Q: The target is an SCP2 domain-containing protein from a Thermoleophilia bacterium, possibly just one domain of it: MSVTFASQEWADSLAVQLRGDAQVRTESVTWIFGPIVVAIDADPEHGLEATAIRIDVFEGDVQGVELIPADSADRLPFVVGGSLARWKSVFAGQLAIGDGILQSRLRVRGDLPTLTRHRALLDAVARVGASIETTWQDELVDAATAG

The starting design is a 64-residue minibinder: QPSKGYKPKFSEEEHDRIYDKHYDELIKAFLEYVEKYGSPLADGSVNEYIDKLMKELAEKDKKQ

The two are predicted to dock like this:
């Protein structure tokens, strides 16, 4: 069953998949630095408001994944931001998050040495997110719904 | 948060074109920035730094 990207249902699916993944567990054992946030830029052409997905992980445990307002990410310690198109590339397996950060295709806030040391965790999150059957907002543009 | 800080100066297509041409220099610049300044307040300043370099490289390309 397909779920819309950046919906609460998508976040719930990510939580299930992250918890079930051995690589995520292994690569997050040393992660003690607080939530990791996937920030998604507004895309008015495709009906997407700016939003964010908060991933709570601590010492190998994925404690939760929640869709949060974009403004709530301002106080969080680690944020990776990008457009719908960039996140679509990430979750299509075409752009590793670590590469996106290094290539400035994804924007970053937080301690960069810590994020780069945990590149394998970030890339595992991307791989797991790619396993979610996803409906993308840019694929919903239709003359019947555009008005 | 991306909507409050850094605003990209290039379309994604132009960004990718510049990186295809100047990859090694841009990656080296990113890594040198992180090593020199760390990221205690990584509020998009590394991305602004890289955008400046991309602009310089793109202008250089137009003159060649």
């Amino acid at each position: 069953m397909s779920v819309t990207f950046a919906s609460q249902e998508w976040a719930d699916s990510l939580a299930v998949q992250l918890r079930g993944d051995a690589q995520v567990r292994t690569e997050s054992v040393t992660w003690i630095f607080g939530p990791i946030v996937v920030a998604i830029d507004a895309d008015p052409e495709h009906g997407l408001e700016a939003t964010a997905i908060r991933i709570d992980v601590f010492e190998g445990d994925v404690q939760g994944v929640e869709l949060i307002p974009a403004d709530s990410a301002d106080r969080l310690p680690f944020v990776v931001g990008g457009s719908l198109a960039r996140w679509k590339s990430v979750f299509a397996g075409q752009l590793a998050i670590g590469d996106g950060i290094l290539q400035s295709r994804l924007r970053v806030r937080g301690d960069l040495p810590t994020l780069t040391r945990h590149r394998a965790l970030l890339d595992a999150v991307a791989r797991v997110g790619a396993s979610i059957e996803t409906t993308w907002q840019d694929e919903l543009v239709d003359a019947a719904t555009a008005g | 948060q991306p909507s409050k800080g850094y605003k990209p100066k290039f379309s994604e297509e132009e960004h990718d074109r510049i990186y295809d041409k100047h990859y090694d220099e841009l990656i080296k610049a990113f890594l040198e920035y992180v090593e020199k300044y760390g990221s205690p307040l990584a509020d998009g300043s590394v991305n602004e730094y890289i955008d400046k370099l991309m602009k310089e490289l793109a202008e250089k390309d137009k003159k060649q």

How does it sit on the target?

A: Every structure and binding verdict here is a computed prediction, not a measurement. The binder's first helix supplies most of the interface. Its E12 and D16 form salt bridges with target R86, and D16 also pairs with R105. Binder H15, Y19 and Y23 hydrogen-bond to target Q103, while I27, F30 and L31 gather around target L102. From the second helix, V46 meets target L112 and N47 bonds to the backbone of target V108.

Q: Does P8→A/E12→R/D20→E improve recognition of the target?

A: No, predicted recognition is far worse, and no reliable pose emerges. Binder P8 and D20 have no steady contacts to lose, but E12 engages target S83 and R86. An arginine there might repel R86, though its effect is not isolated.

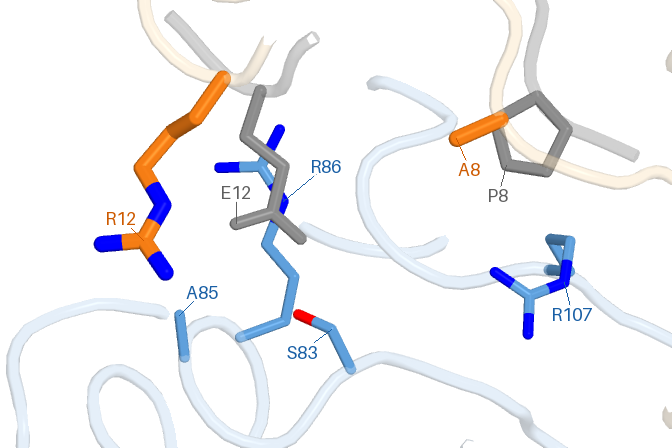
E12→R and P8→A, laid onto the earlier pose near target S83, R86 and R107, with old side chains gray, new ones orange and target residues blue. These views use one predicted model apiece and draw its polar contacts as dashes; the text follows the consensus of the predictions, so the two can differ.

Q: How would binding shift if the binder took on E12→D?

A: It would probably strengthen, and this becomes the running best. Aspartate keeps the hydrogen bond to target S83 and the salt bridge to R86. Binder H15 gains bonds to target R86 and the S104 backbone, although some packing on target D111 and L112 goes. The shorter acid may let this end of the helix sit closer.

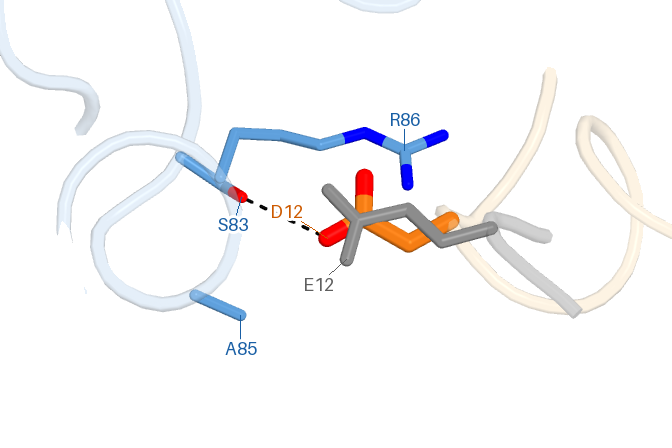
E12→D beside target S83, A85 and R86.

Q: Does the F30→V/S39→F variant lose affinity?

A: Yes, predicted affinity falls sharply, with no dependable pose. Binder F30 rests against target I101 and L102, whereas loop residue S39 only grazes D111 and P113. Either a smaller hydrophobic anchor or a bulkier loop could be responsible.

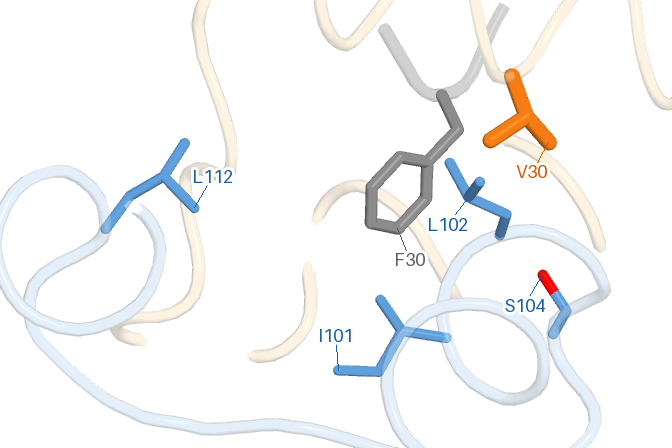
F30→V with target I101, L102 and L112.

Q: Is the K4→T/D12→E variant a stronger binder than the running best?

A: No, it is predicted to be weaker. Threonine drops a faint contact with target D74. Glutamate keeps the aspartate's partners, but binder H15 loses its bonds to target R86 and S104. That mirrors the earlier gain and again suggests that the acid's length matters.

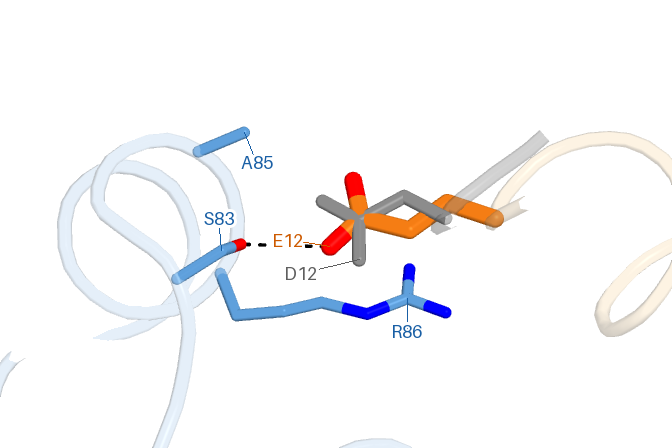
D12→E beside target S83, A85 and R86.

Q: Does K4→F weaken or strengthen binding?

A: Neither; modelled binding is steady, so K4 stays. In the binder's opening loop, lysine just brushes target D74, while phenylalanine lies against a patch including V79 and R107 to R109. The contacts do not explain why this extra packing brings no benefit.

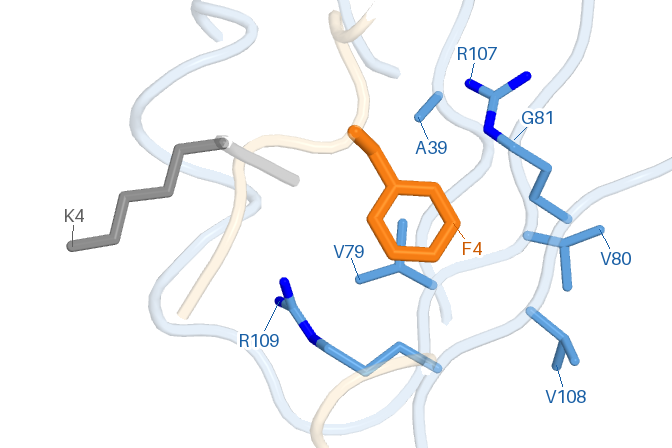
K4→F near target V79, R107, V108 and R109, with the old binder laid onto the new pose.

Q: Does I50→P confer better recognition?

A: No, predicted recognition worsens. Both residues only skim target S104, and binder H15 loses its bond to target R86. Proline lacks the backbone hydrogen that helices rely on, so it may distort the second helix.

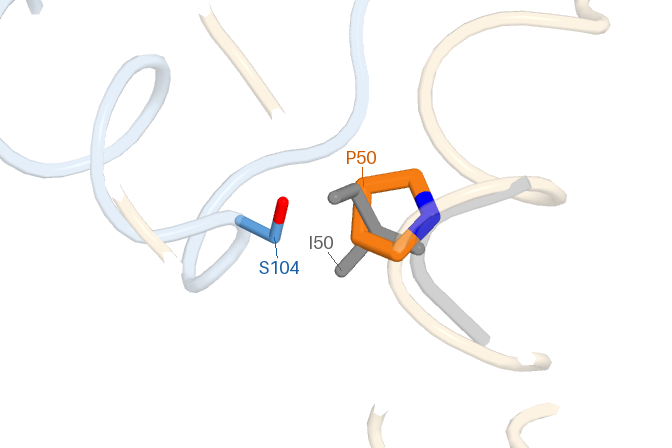
I50→P beside target S104.

Q: How would binding shift with F30→K/L41→I?

A: It would likely weaken greatly, and the binder cannot be placed with confidence. Lysine puts a charge where F30 covers the hydrophobic target I101 and L102, and isoleucine reshapes a loop contact with target L112. Both variants that replace F30 fare badly, which points to the ring without isolating it.

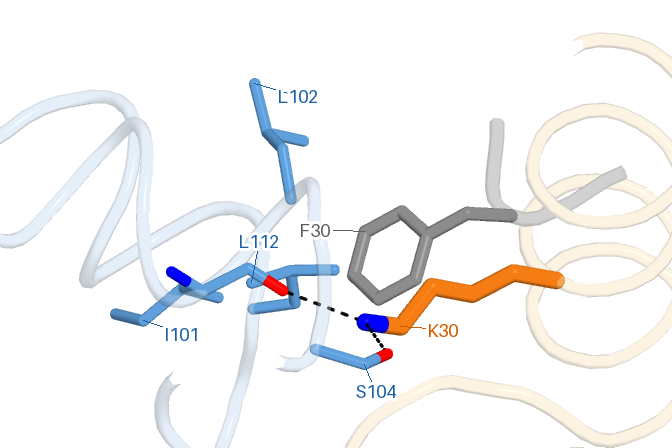
F30→K with target I101, L102 and L112.

Q: Does the N47→S variant lose affinity?

A: Yes, a loss is predicted. Binder N47 lies against target R107 and hydrogen-bonds to the V108 backbone, while serine hardly reaches either. It seems too short to engage this target strand.

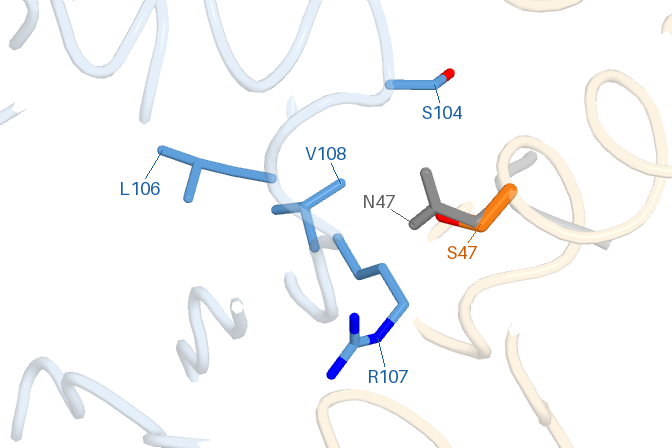
N47→S with target S104, R107 and V108.

Q: Is D16→G/I27→M stronger than the running best?

A: No, it is predicted to be far weaker, with no trustworthy pose. Glycine cannot make D16's salt bridges to target R86 and R105, and may loosen the first helix. Methionine changes a side chain that rests on target L102 and Q103, so it could also contribute.

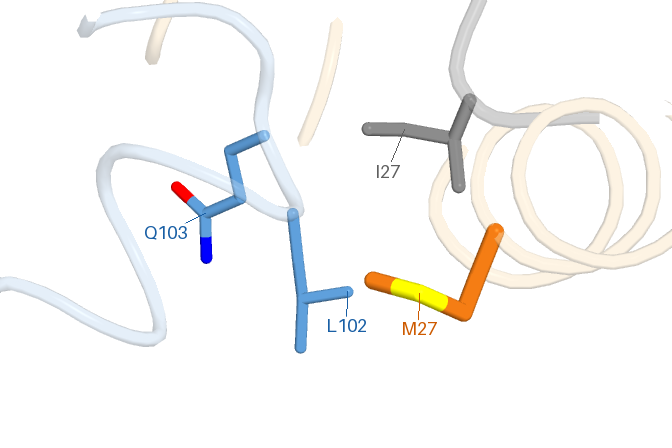
I27→M beside target L102 and Q103.

Q: Does Y19→D/P40→F/L41→P weaken or strengthen binding?

A: It weakens predicted binding severely. Binder position 19 trades a hydrogen bond to the target Q103 backbone for a salt bridge with R105. In the loop, position 40 has no steady contact either way, and P41 gives up the leucine's hold on target L112. Binder H15 also loses its bond to target R86. The new charge pair apparently cannot offset the other changes.

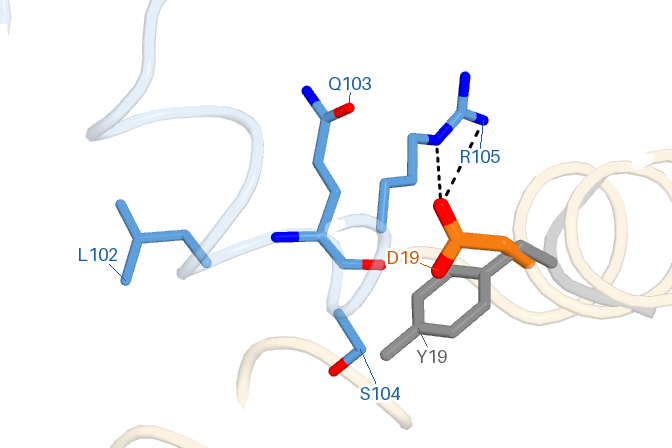
Y19→D with target Q103, S104 and R105.

Q: Does S39→G/G44→F improve recognition?

A: Yes, predicted recognition improves, and both replacements join the running best. Where binder G44 only grazes the target, F44 reaches from the loop across V79, R107, V108 and R109. Valines and the long stems of arginines make a plausible seat for a ring. Binder N47 gains a bond to target S104. Position 39 still touches lightly, though glycine may help the loop adjust.

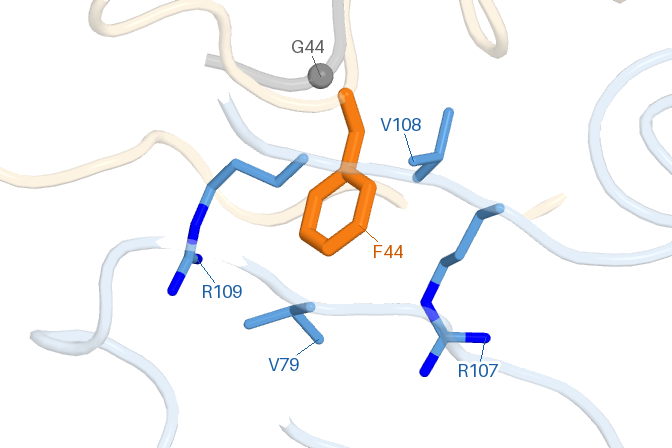
G44→F with target V79, R107, V108 and R109.

Q: How would binding respond to H15→N/D16→S/A42→N?

A: It would likely weaken. Binder N15 keeps the bond to the target S104 backbone but loses the one to Q103, along with the histidine's packing. S16 offers a hydrogen bond to target R105 in place of salt bridges, and loop position 42 loses its backbone bond to target G110. Any of these losses could matter.

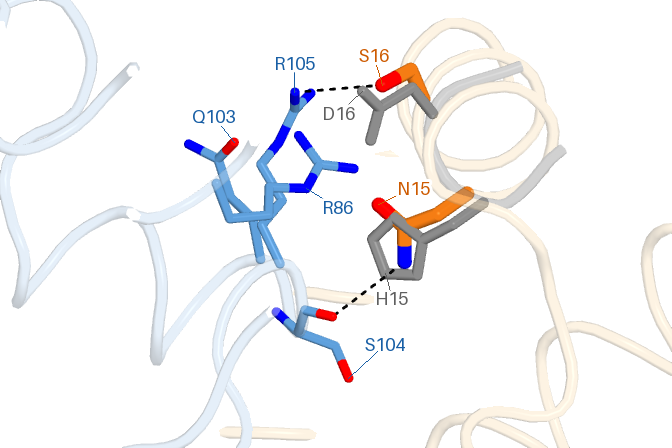
H15→N and D16→S with target R86, Q103, S104 and R105.

Q: Does the I27→V/F44→H/N47→H variant lose affinity?

A: Yes, the expected loss is large. Binder V27 scarcely reaches target L102, and H44 keeps only a faint touch on target V108. H47 still bonds to the V108 backbone, though no longer to target S104. Thinner hydrophobic packing is a plausible cause.

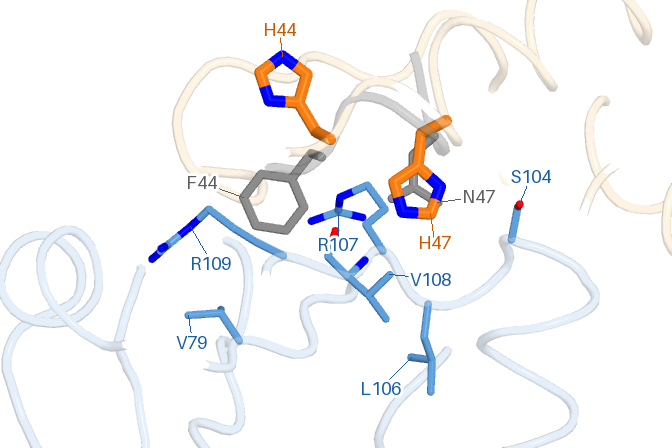
N47→H and F44→H with target V79, S104, R107 and V108.

Q: Is F44→L alone stronger than the running best?

A: No, it is computed to be much weaker. Of the phenylalanine's partners, leucine retains only target R109, and binder N47 loses its bond to target S104. Being hydrophobic seems insufficient here; the site appears to favor a broad, flat, nonpolar ring.

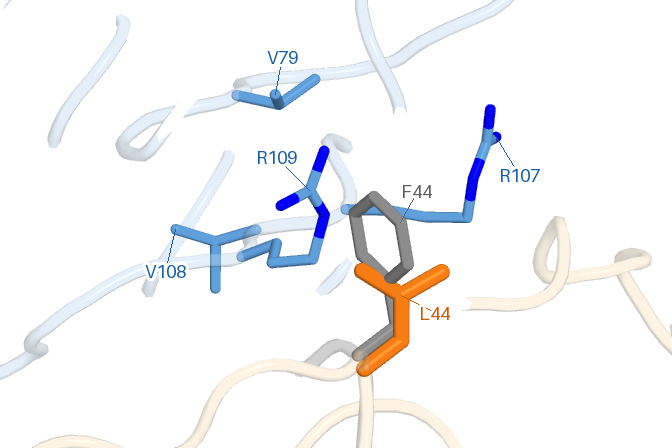
F44→L with target V79, R107, V108 and R109.

Q: Does D20→N/I27→E/L41→S weaken or strengthen binding?

A: It strengthens predicted binding, and all three are carried forward. Binder N20 hydrogen-bonds to target R105, which D20 only brushes. E27 still leans on target L102 but leaves Q103, and position 41 has no steady contact before or after. Binder I50 settles against target S104, while H15 loses its bond there. The new bond to R105 may help, but no replacement can take sole credit.

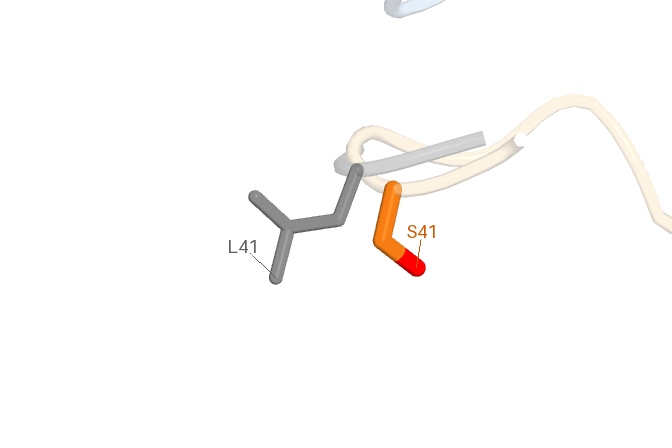
L41→S, with no target residue close enough to be drawn.

Q: Does K9→L/S41→L confer better recognition?

A: No, predicted recognition is essentially unaffected, and neither is kept. Binder position 9 makes no lasting contact. L41 gains a backbone bond to target G110 and meets L112, but binder V46 leaves L112, so the changes may cancel.

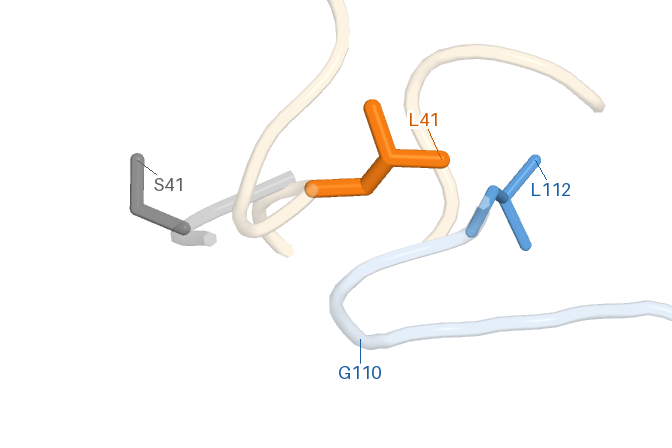
S41→L near target G110 and L112, with the old binder laid onto the new pose.

Q: How would binding shift with D12→E/F44→S/N47→G?

A: It would likely weaken a great deal, and the pose moves. Binder E12 still bonds to target S83 but lacks the salt bridge to R86. Neither S44 nor G47 keeps a steady contact, so their grip on the target strand from R107 to R109 is gone. This fits the earlier losses at these positions.

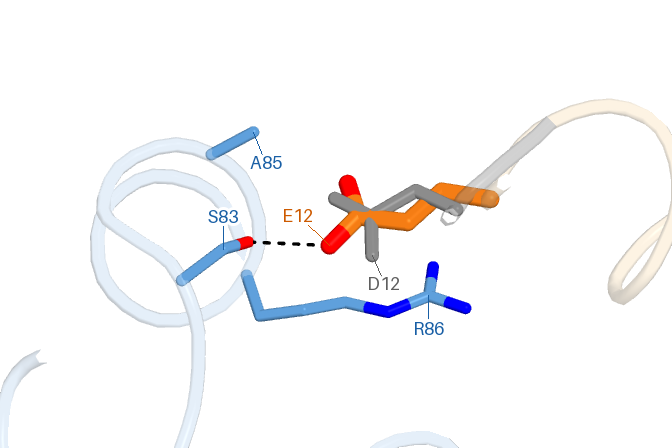
D12→E beside target S83, A85 and R86.

Q: Does the D12→S/E27→R/G39→P variant lose affinity?

A: Yes, predicted affinity drops steeply, leaving no convincing pose. Serine removes the charge facing target R86, arginine reverses the charge beside target L102, and proline stiffens the binder loop near target L112. Their separate effects are unknown.

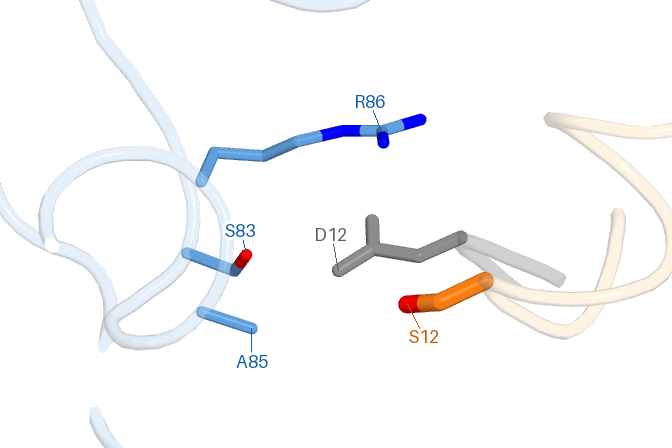
D12→S, laid onto the earlier pose near target S83, A85 and R86.

Q: Is S11→T stronger than the running best?

A: No, it is predicted to be about equivalent, so S11 stays. Neither residue makes steady contact from this loop position just before the first helix, which probably explains the tolerance.

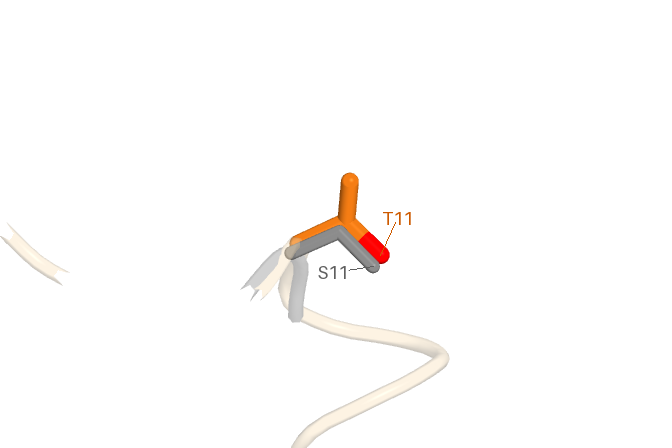
S11→T, with no target residue close enough to be drawn.

Q: Which design comes out best overall?

A: The one carrying E12→D/D20→N/I27→E/S39→G/L41→S/G44→F. Its interface is modelled with confidence, and it is predicted to bind far better than the start: QPSKGYKPKFSDEEHDRIYNKHYDELEKAFLEYVEKYGGPSADFSVNEYIDKLMKELAEKDKKQ

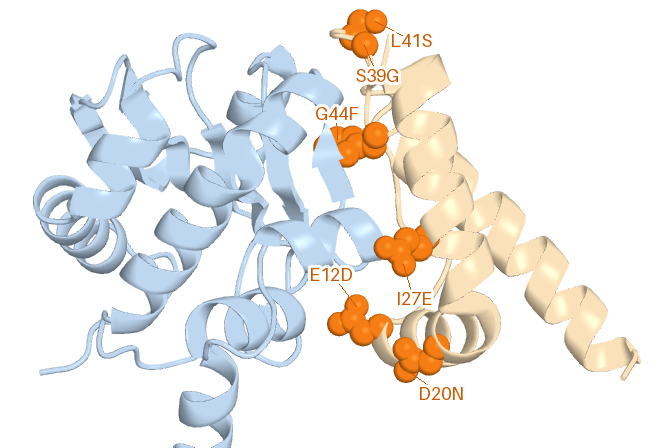
The final complex, with the target pale blue, the binder pale orange and side chains that differ from the start as orange spheres.

Q: What does this target want from a binder?

A: The predictions favor acids at binder positions 12 and 16, facing target R86 and R105, with aspartate preferred to glutamate at 12. Nearby, binder H15, Y19 and N20 supply hydrogen bonds and ring packing along target Q103 to R105. Hydrophobic F30, L31, V34 and V46 cover target I101, L102 and L112.

On the target strand from R107 to R109, the predictions favor phenylalanine at binder position 44 and an asparagine at 47 that reaches the backbone. Single replacements support both choices, whereas the evidence for 15, 16, 19, 20 and 30 comes from combined ones.

They disfavor shrinking those anchors, removing or reversing the acids at 12 and 16, and putting proline at 50 in the second helix. Added contacts alone, as with phenylalanine at binder position 4, need not improve predicted binding.